The surface covered by this nanobody is a largely helical patch of a phage tail assembly protein from Massilia, where aromatic and aliphatic side chains lie among acidic residues and glutamines. Every structure and outcome here was computed rather than measured, with the effect of each substitution inferred from the predicted interface.

Target sequence: MAKTSNVKMSADGSAADITLTKPLNIDGTNVGALRMREPTVDDQLVHDLTNGSDAAREVEFMAKLCGLAPSNLRAMGLRDYRRVQEAFQLFID

Starting nanobody: EVQLVESGGGLVQPGGSLRLSCAASGFSFFFFTRAWFRQAPGKEREFVAESSASGSTDYGASVVGRFTMSRDDSKNTVYLQMNSLRAEDTAVYYCAARMALGNPGSYQYWGQGTLVTVSS

Computed backbone of the complex, before any changes:
Amino acid sequence: MAKTSNVKMSADGSAADITLTKPLNIDGTNVGALRMREPTVDDQLVHDLTNGSDAAREVEFMAKLCGLAPSNLRAMGLRDYRRVQEAFQLFID
Amino acid sequence: EVQLVESGGGLVQPGGSLRLSCAASGFSFFFFTRAWFRQAPGKEREFVAESSASGSTDYGASVVGRFTMSRDDSKNTVYLQMNSLRAEDTAVYYCAARMALGNPGSYQYWGQGTLVTVSS
């Protein structure tokens, strides 16, 4: 269950903190870190994507967990997006 | 704990058929790409087939036309129907899963494998 030091589970296990390599602009504010909440069974079961490729649906799912719009994650570099994927894996591993 | 478990391997004669199954437990893989790989002794692991969550399939050149992959998301299970088996299909077969975005060849979850032996 080893993950990089750039992705860390919170002390109570309810969230994962993600350190970004490049700031992400969210509504005019540059942020250097994201926080992903623990996904629930409901998040998986009530995954309602009306359109899009598998990748687009994944981004929508990840954005919801981070409290962000999909467009915020779509602007992210793939190196940082891999860290988002790693954070998700902490909760299912 | 997330686990992928293959079954259905065995000994079969050339020209025969086998159906492999891979059941996932501990997590629903409904939006994951599921795949099969194989590794013969002394060889590198070889891509066999993949199925996207939306149902798109792709096959390795050595098996196209002979193998068919399908998925049953209600059972969290994928299948590999292997027809017209040849000696070169002898290998340990692994199922795998990955998220859709990123490096297409980078799978995060793997089963322990099931042995398929094709010999007369």

Numbering is sequential along each chain and follows no antibody scheme. Each variant was built on, and compared with, the best design so far, the incumbent. At first this was the starting nanobody, which could not be placed reliably on the target.

F30Y+L101V, in CDR1 and CDR3 respectively, ranked about level with the start and was not kept. Neither design had a dependable binding mode, so there were no contacts to compare.

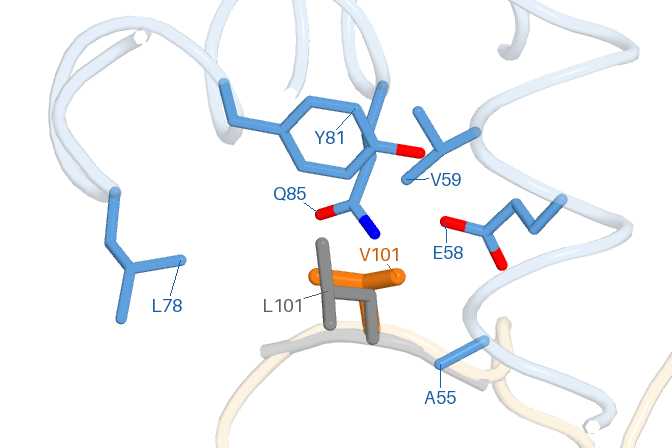
L101V near target Ala55, Tyr81 and Gln85, with the old side chain gray, the new one orange and target residues blue. These views use one predicted model apiece and draw its polar contacts as dashes; some don't hold up in repeat predictions, and the text doesn't count them.

F30I ranked lower than the start. It exchanged an aromatic ring in CDR1 for a smaller, β-branched side chain, but with both poses uncertain, the loss could not be traced to any contact.

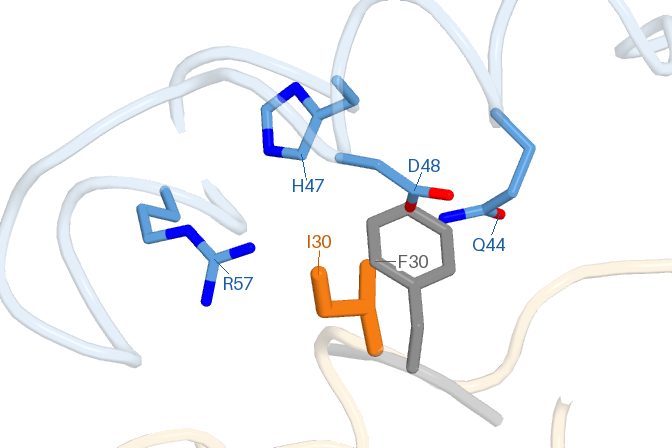
F30I with target Gln44, His47, Asp48 and Arg57.

L101G came out behind in the prediction as well. Glycine removes a hydrophobic side chain and loosens the backbone, and either might have mattered in CDR3, although the placement remained unresolved.

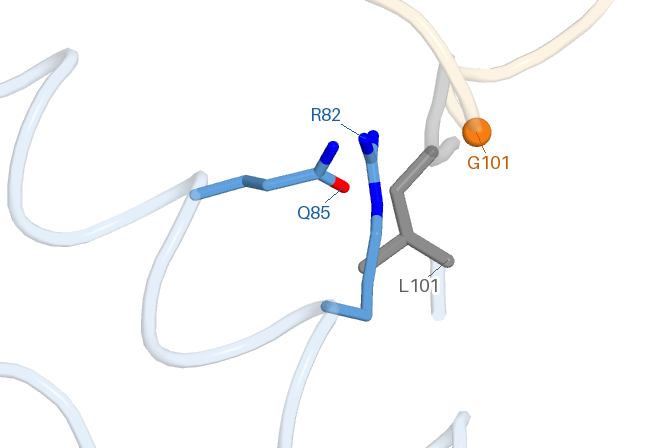
L101G near target Arg82 and Gln85, with the old binder laid onto the new pose.

P104R strengthened predicted binding and became the incumbent. The nanobody now adopted a credible pose, yet its new Arg104, in CDR3, made no consistent contact with the target. Removing proline's backbone constraint may have let the loop settle, or a positive charge may have suited the acidic patch; the contacts established neither.

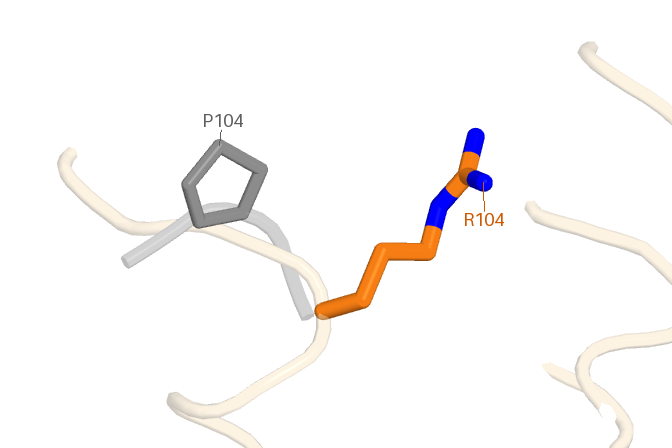
P104R, with no target residue close enough to be drawn.

M99F ranked higher and was carried forward. In CDR3, Met99 had rested against target Glu58, Met62, Gln85, Phe88 and Gln89, and Phe99 kept the same neighbours. A rigid ring probably filled this site better than a flexible chain, with the target's methionine and phenylalanine as natural packing partners. Binder Tyr109 also gained a hydrogen bond to target Gln89.

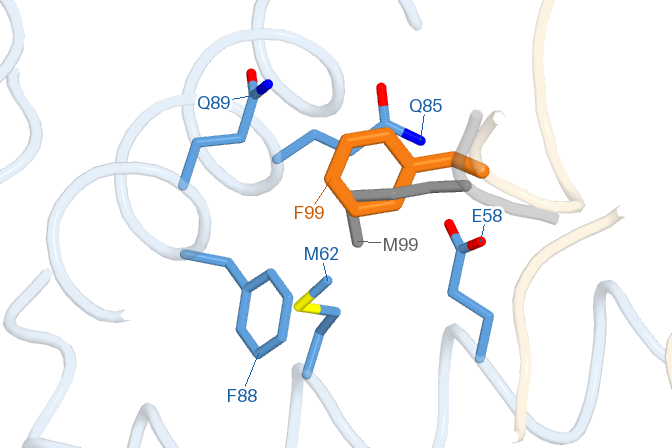
M99F among target Glu58, Met62, Gln85, Phe88 and Gln89.

F30T+F32K was predicted to destabilize the complex severely. In the incumbent's CDR1, Phe30 lay against target Gln44, His47 and Phe61, while Phe32 met target Phe88. With a small polar residue and a charged one in their places, no reliable pose remained. Lost aromatic packing was a likely cause, though the two substitutions could not be separated.

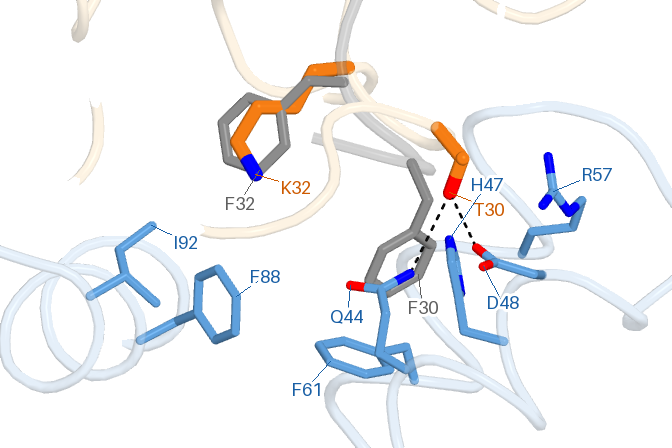
F30T+F32K with target residues including Gln44, His47, Phe61 and Phe88.

A100L+Y109H fell far behind in the prediction. Binder Ala100 had sat against target Asp54 with its backbone hydrogen-bonded to Glu58, and binder Tyr109 had bonded to target Gln89. After these CDR3 substitutions, the nanobody could no longer be placed with confidence. Leucine may have been too bulky, the shorter histidine may have failed to reach its partner, or both.

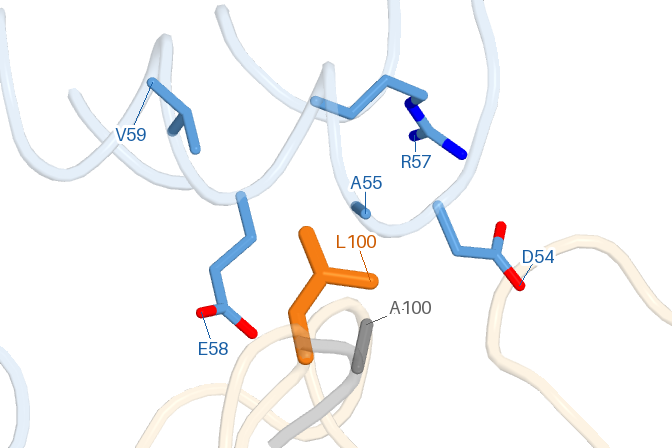
A100L near target Asp54, Ala55 and Glu58, with the variant laid onto the earlier design's pose.

With F99I, predicted binding was much weaker. The ring that had spanned the site around target Met62 and Phe88 was gone, and the pose became uncertain. Since methionine had also been accommodated there, hydrophobicity alone seemed insufficient: isoleucine probably lacked the reach, or branched too close to the backbone.

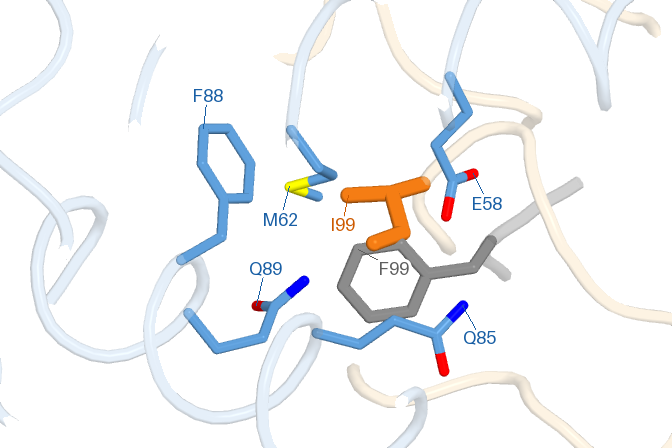
F99I with target Glu58, Met62, Gln85, Phe88 and Gln89.

F29I+F32P came out ahead in the prediction and took over as the incumbent. Binder Phe29 had lacked a steady partner, and Ile29 only grazed target Gln44 and Asp48. Pro32 gave up its predecessor's contact with target Phe88 and, at this stage, found no steady replacement.

The neighbouring binder residues shifted more. Phe30 picked up target Phe88 as Phe27 lost it, Phe31 moved from target His47 and Phe61 to Ile92, and Tyr109 came against target Asp93. The gain plausibly arose from this rearrangement around CDR1, but neither substitution could be credited alone.

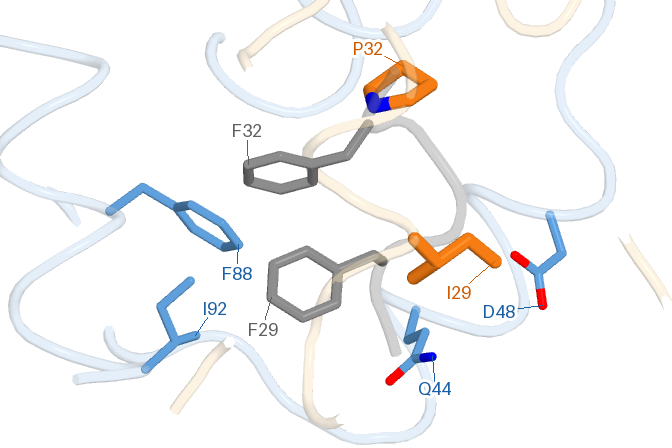
F29I+F32P with target Gln44, Asp48, Phe88 and Ile92.

F30L+S52D ranked lower. Binder Leu30 retained target His47, Phe61 and Phe88 but lost Gln44, while binder Phe31 added a contact with Phe88. In CDR2, Asp52 only brushed target Asp54, as the serine had. The smaller side chain at 30 or the approach of like charges could each have accounted for the decline.

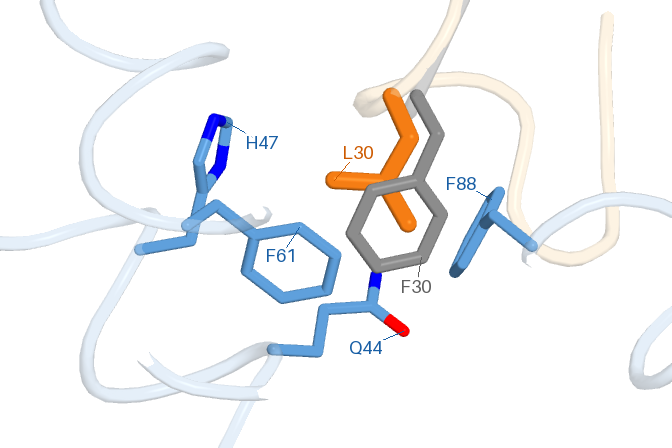
F30L against target Gln44, His47, Phe61 and Phe88.

A53S+Q108A was predicted to stabilize the complex, and both substitutions were kept. In CDR2, the backbone hydrogen bond from Ala53 to target Asp54 gave way to packing between Ser53 and that aspartate. In CDR3, Gln108 had leaned on target Gln89, which Ala108 scarcely reached. These contacts offered no clear explanation for the improvement.

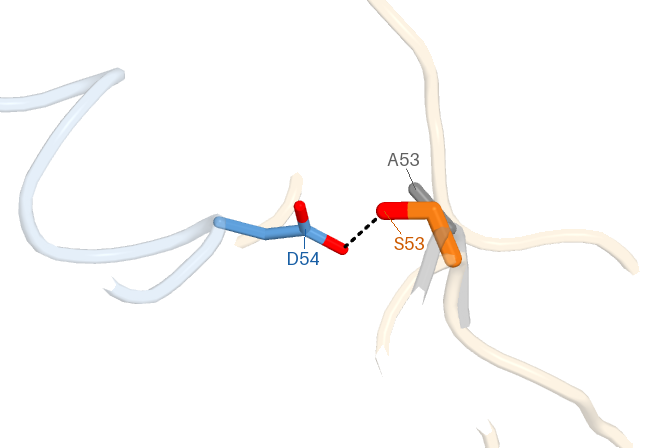
A53S beside target Asp54.

L101P ranked far below the new incumbent. Binder Leu101 had nestled against target Ala55 and Tyr81 and made a backbone hydrogen bond to Gln85, whereas the proline variant had no trustworthy pose. Proline lacks an amide hydrogen, restricts the backbone and reaches less far, so it may have disturbed both bonding and packing.

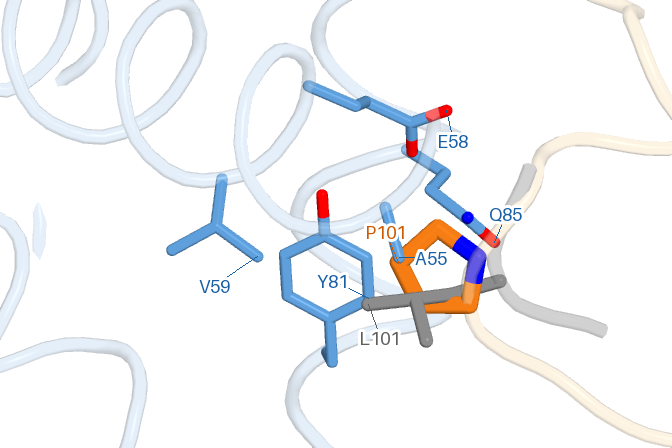
L101P with target Ala55, Glu58, Val59, Tyr81 and Gln85.

F99H+S106Q weakened predicted binding sharply. The pose was no longer well defined after these CDR3 changes. Binder Phe99 had been surrounded by target Met62, Phe88 and their neighbours, while binder Ser106 had only skimmed target Arg82. That made the smaller, more polar ring at 99 the likelier cause, although it was not tested alone.

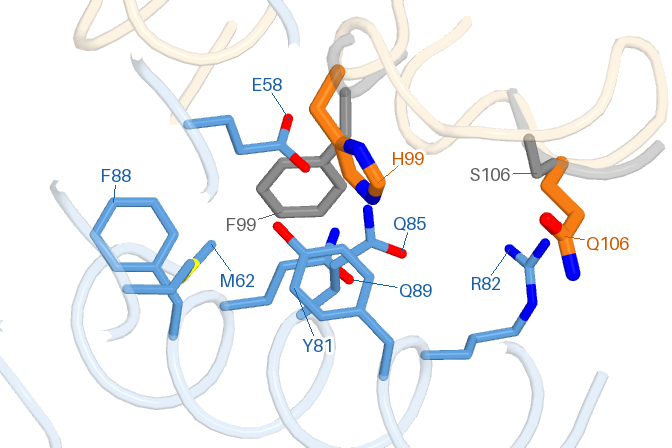
F99H+S106Q near target Met62, Arg82 and Phe88, with the variant laid onto the earlier design's pose.

L101H also came out far behind in the prediction. Leucine's packing against target Ala55 and Tyr81 gave way to an unresolved placement. Unlike proline, histidine keeps an ordinary backbone, which suggested that the side chain itself mattered and that a polar ring fitted this nonpolar spot poorly.

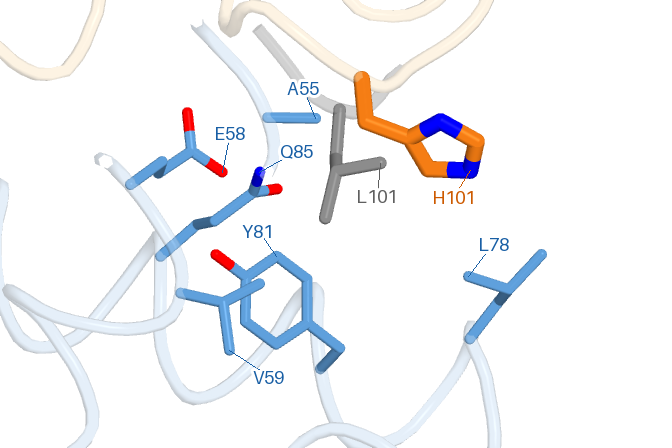
L101H near target Ala55, Tyr81 and Gln85, with the variant laid onto the earlier design's pose.

L101M left predicted binding essentially unchanged, so leucine stayed. Binder Met101 preserved the contacts with target Ala55, Tyr81 and Gln85, and added packing and a backbone hydrogen bond with Glu58; binder Phe31 also reached target Phe88. A flexible hydrophobic chain apparently stood in for leucine, but the extra contacts brought no advantage.

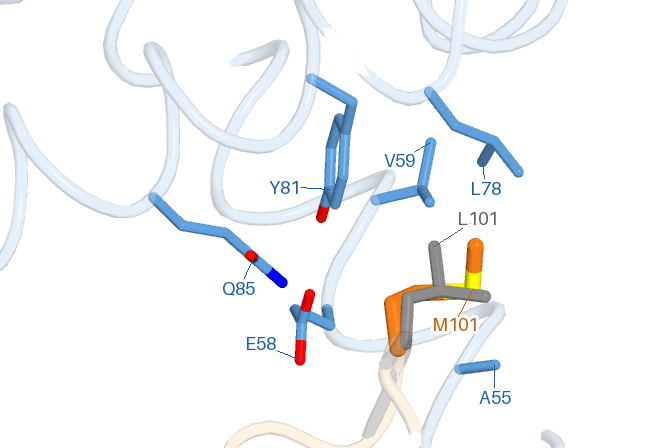
L101M among target residues including Ala55, Glu58, Tyr81 and Gln85.

A100S ranked lower than the incumbent. Binder Ser100 kept alanine's contact with target Asp54 and its backbone bond to Glu58 but lost Ala55, and binder Tyr109 lost its hydrogen bond to target Gln89. A hydroxyl may have been costly to accommodate where a methyl group had fitted closely.

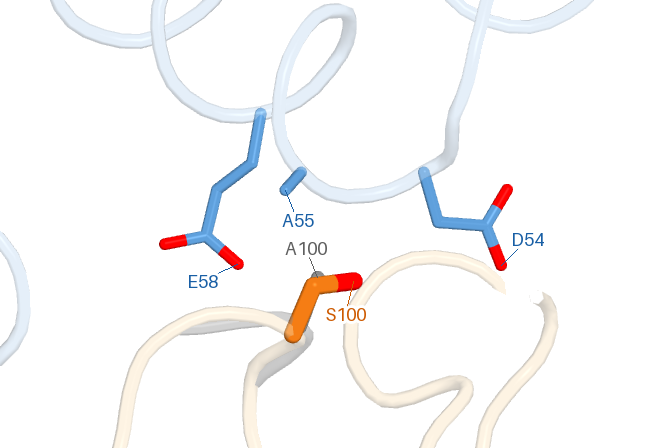
A100S with target Asp54, Ala55 and Glu58.

The best design overall thus carried F29I+F32P+A53S+M99F+P104R+Q108A. It ranked far above the start and had a confidently predicted interface.

Final nanobody: EVQLVESGGGLVQPGGSLRLSCAASGFSIFFPTRAWFRQAPGKEREFVAESSSSGSTDYGASVVGRFTMSRDDSKNTVYLQMNSLRAEDTAVYYCAARFALGNRGSYAYWGQGTLVTVSS

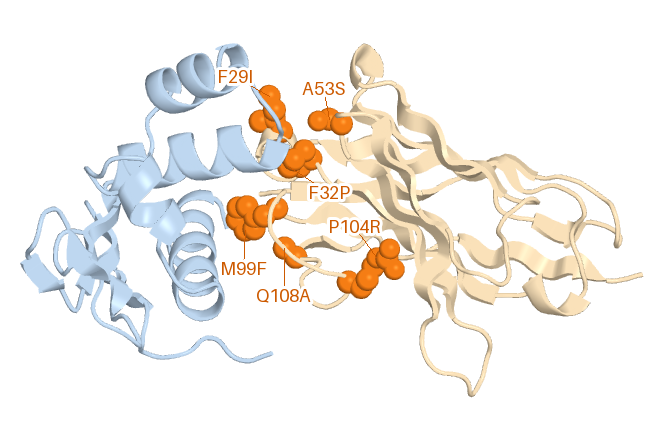
The whole final complex, with the target pale blue, the binder pale orange and side chains that differ from the start as orange spheres.

Against this target, the predictions favored a closely fitted, hydrophobic stretch of CDR3. That meant phenylalanine at binder position 99 against target Met62 and Phe88, alanine at 100 beside target Asp54 and Ala55, and leucine or methionine at 101 against target Ala55 and Tyr81. Backbone hydrogen bonds tied this stretch to target Glu58 and Gln85, while binder Tyr109 bonded to target Gln89 and Asp93.

In CDR1 they favored an aromatic ring at 30, facing target Gln44, His47, Phe61 and Phe88. Binder Phe27, Phe31 and the backbone of Glu1 gathered around target Ile92, and in the final model binder Pro32 and Ser53 both met target Asp54. Arginine was preferred to proline at 104 despite having no steady partner.

The predictions argued against isoleucine at binder positions 30 or 99, serine at 100, and glycine, proline or histidine at 101. Threonine or leucine at 30, histidine at 99 and leucine at 100 also looked worth avoiding, though that evidence came only from paired substitutions.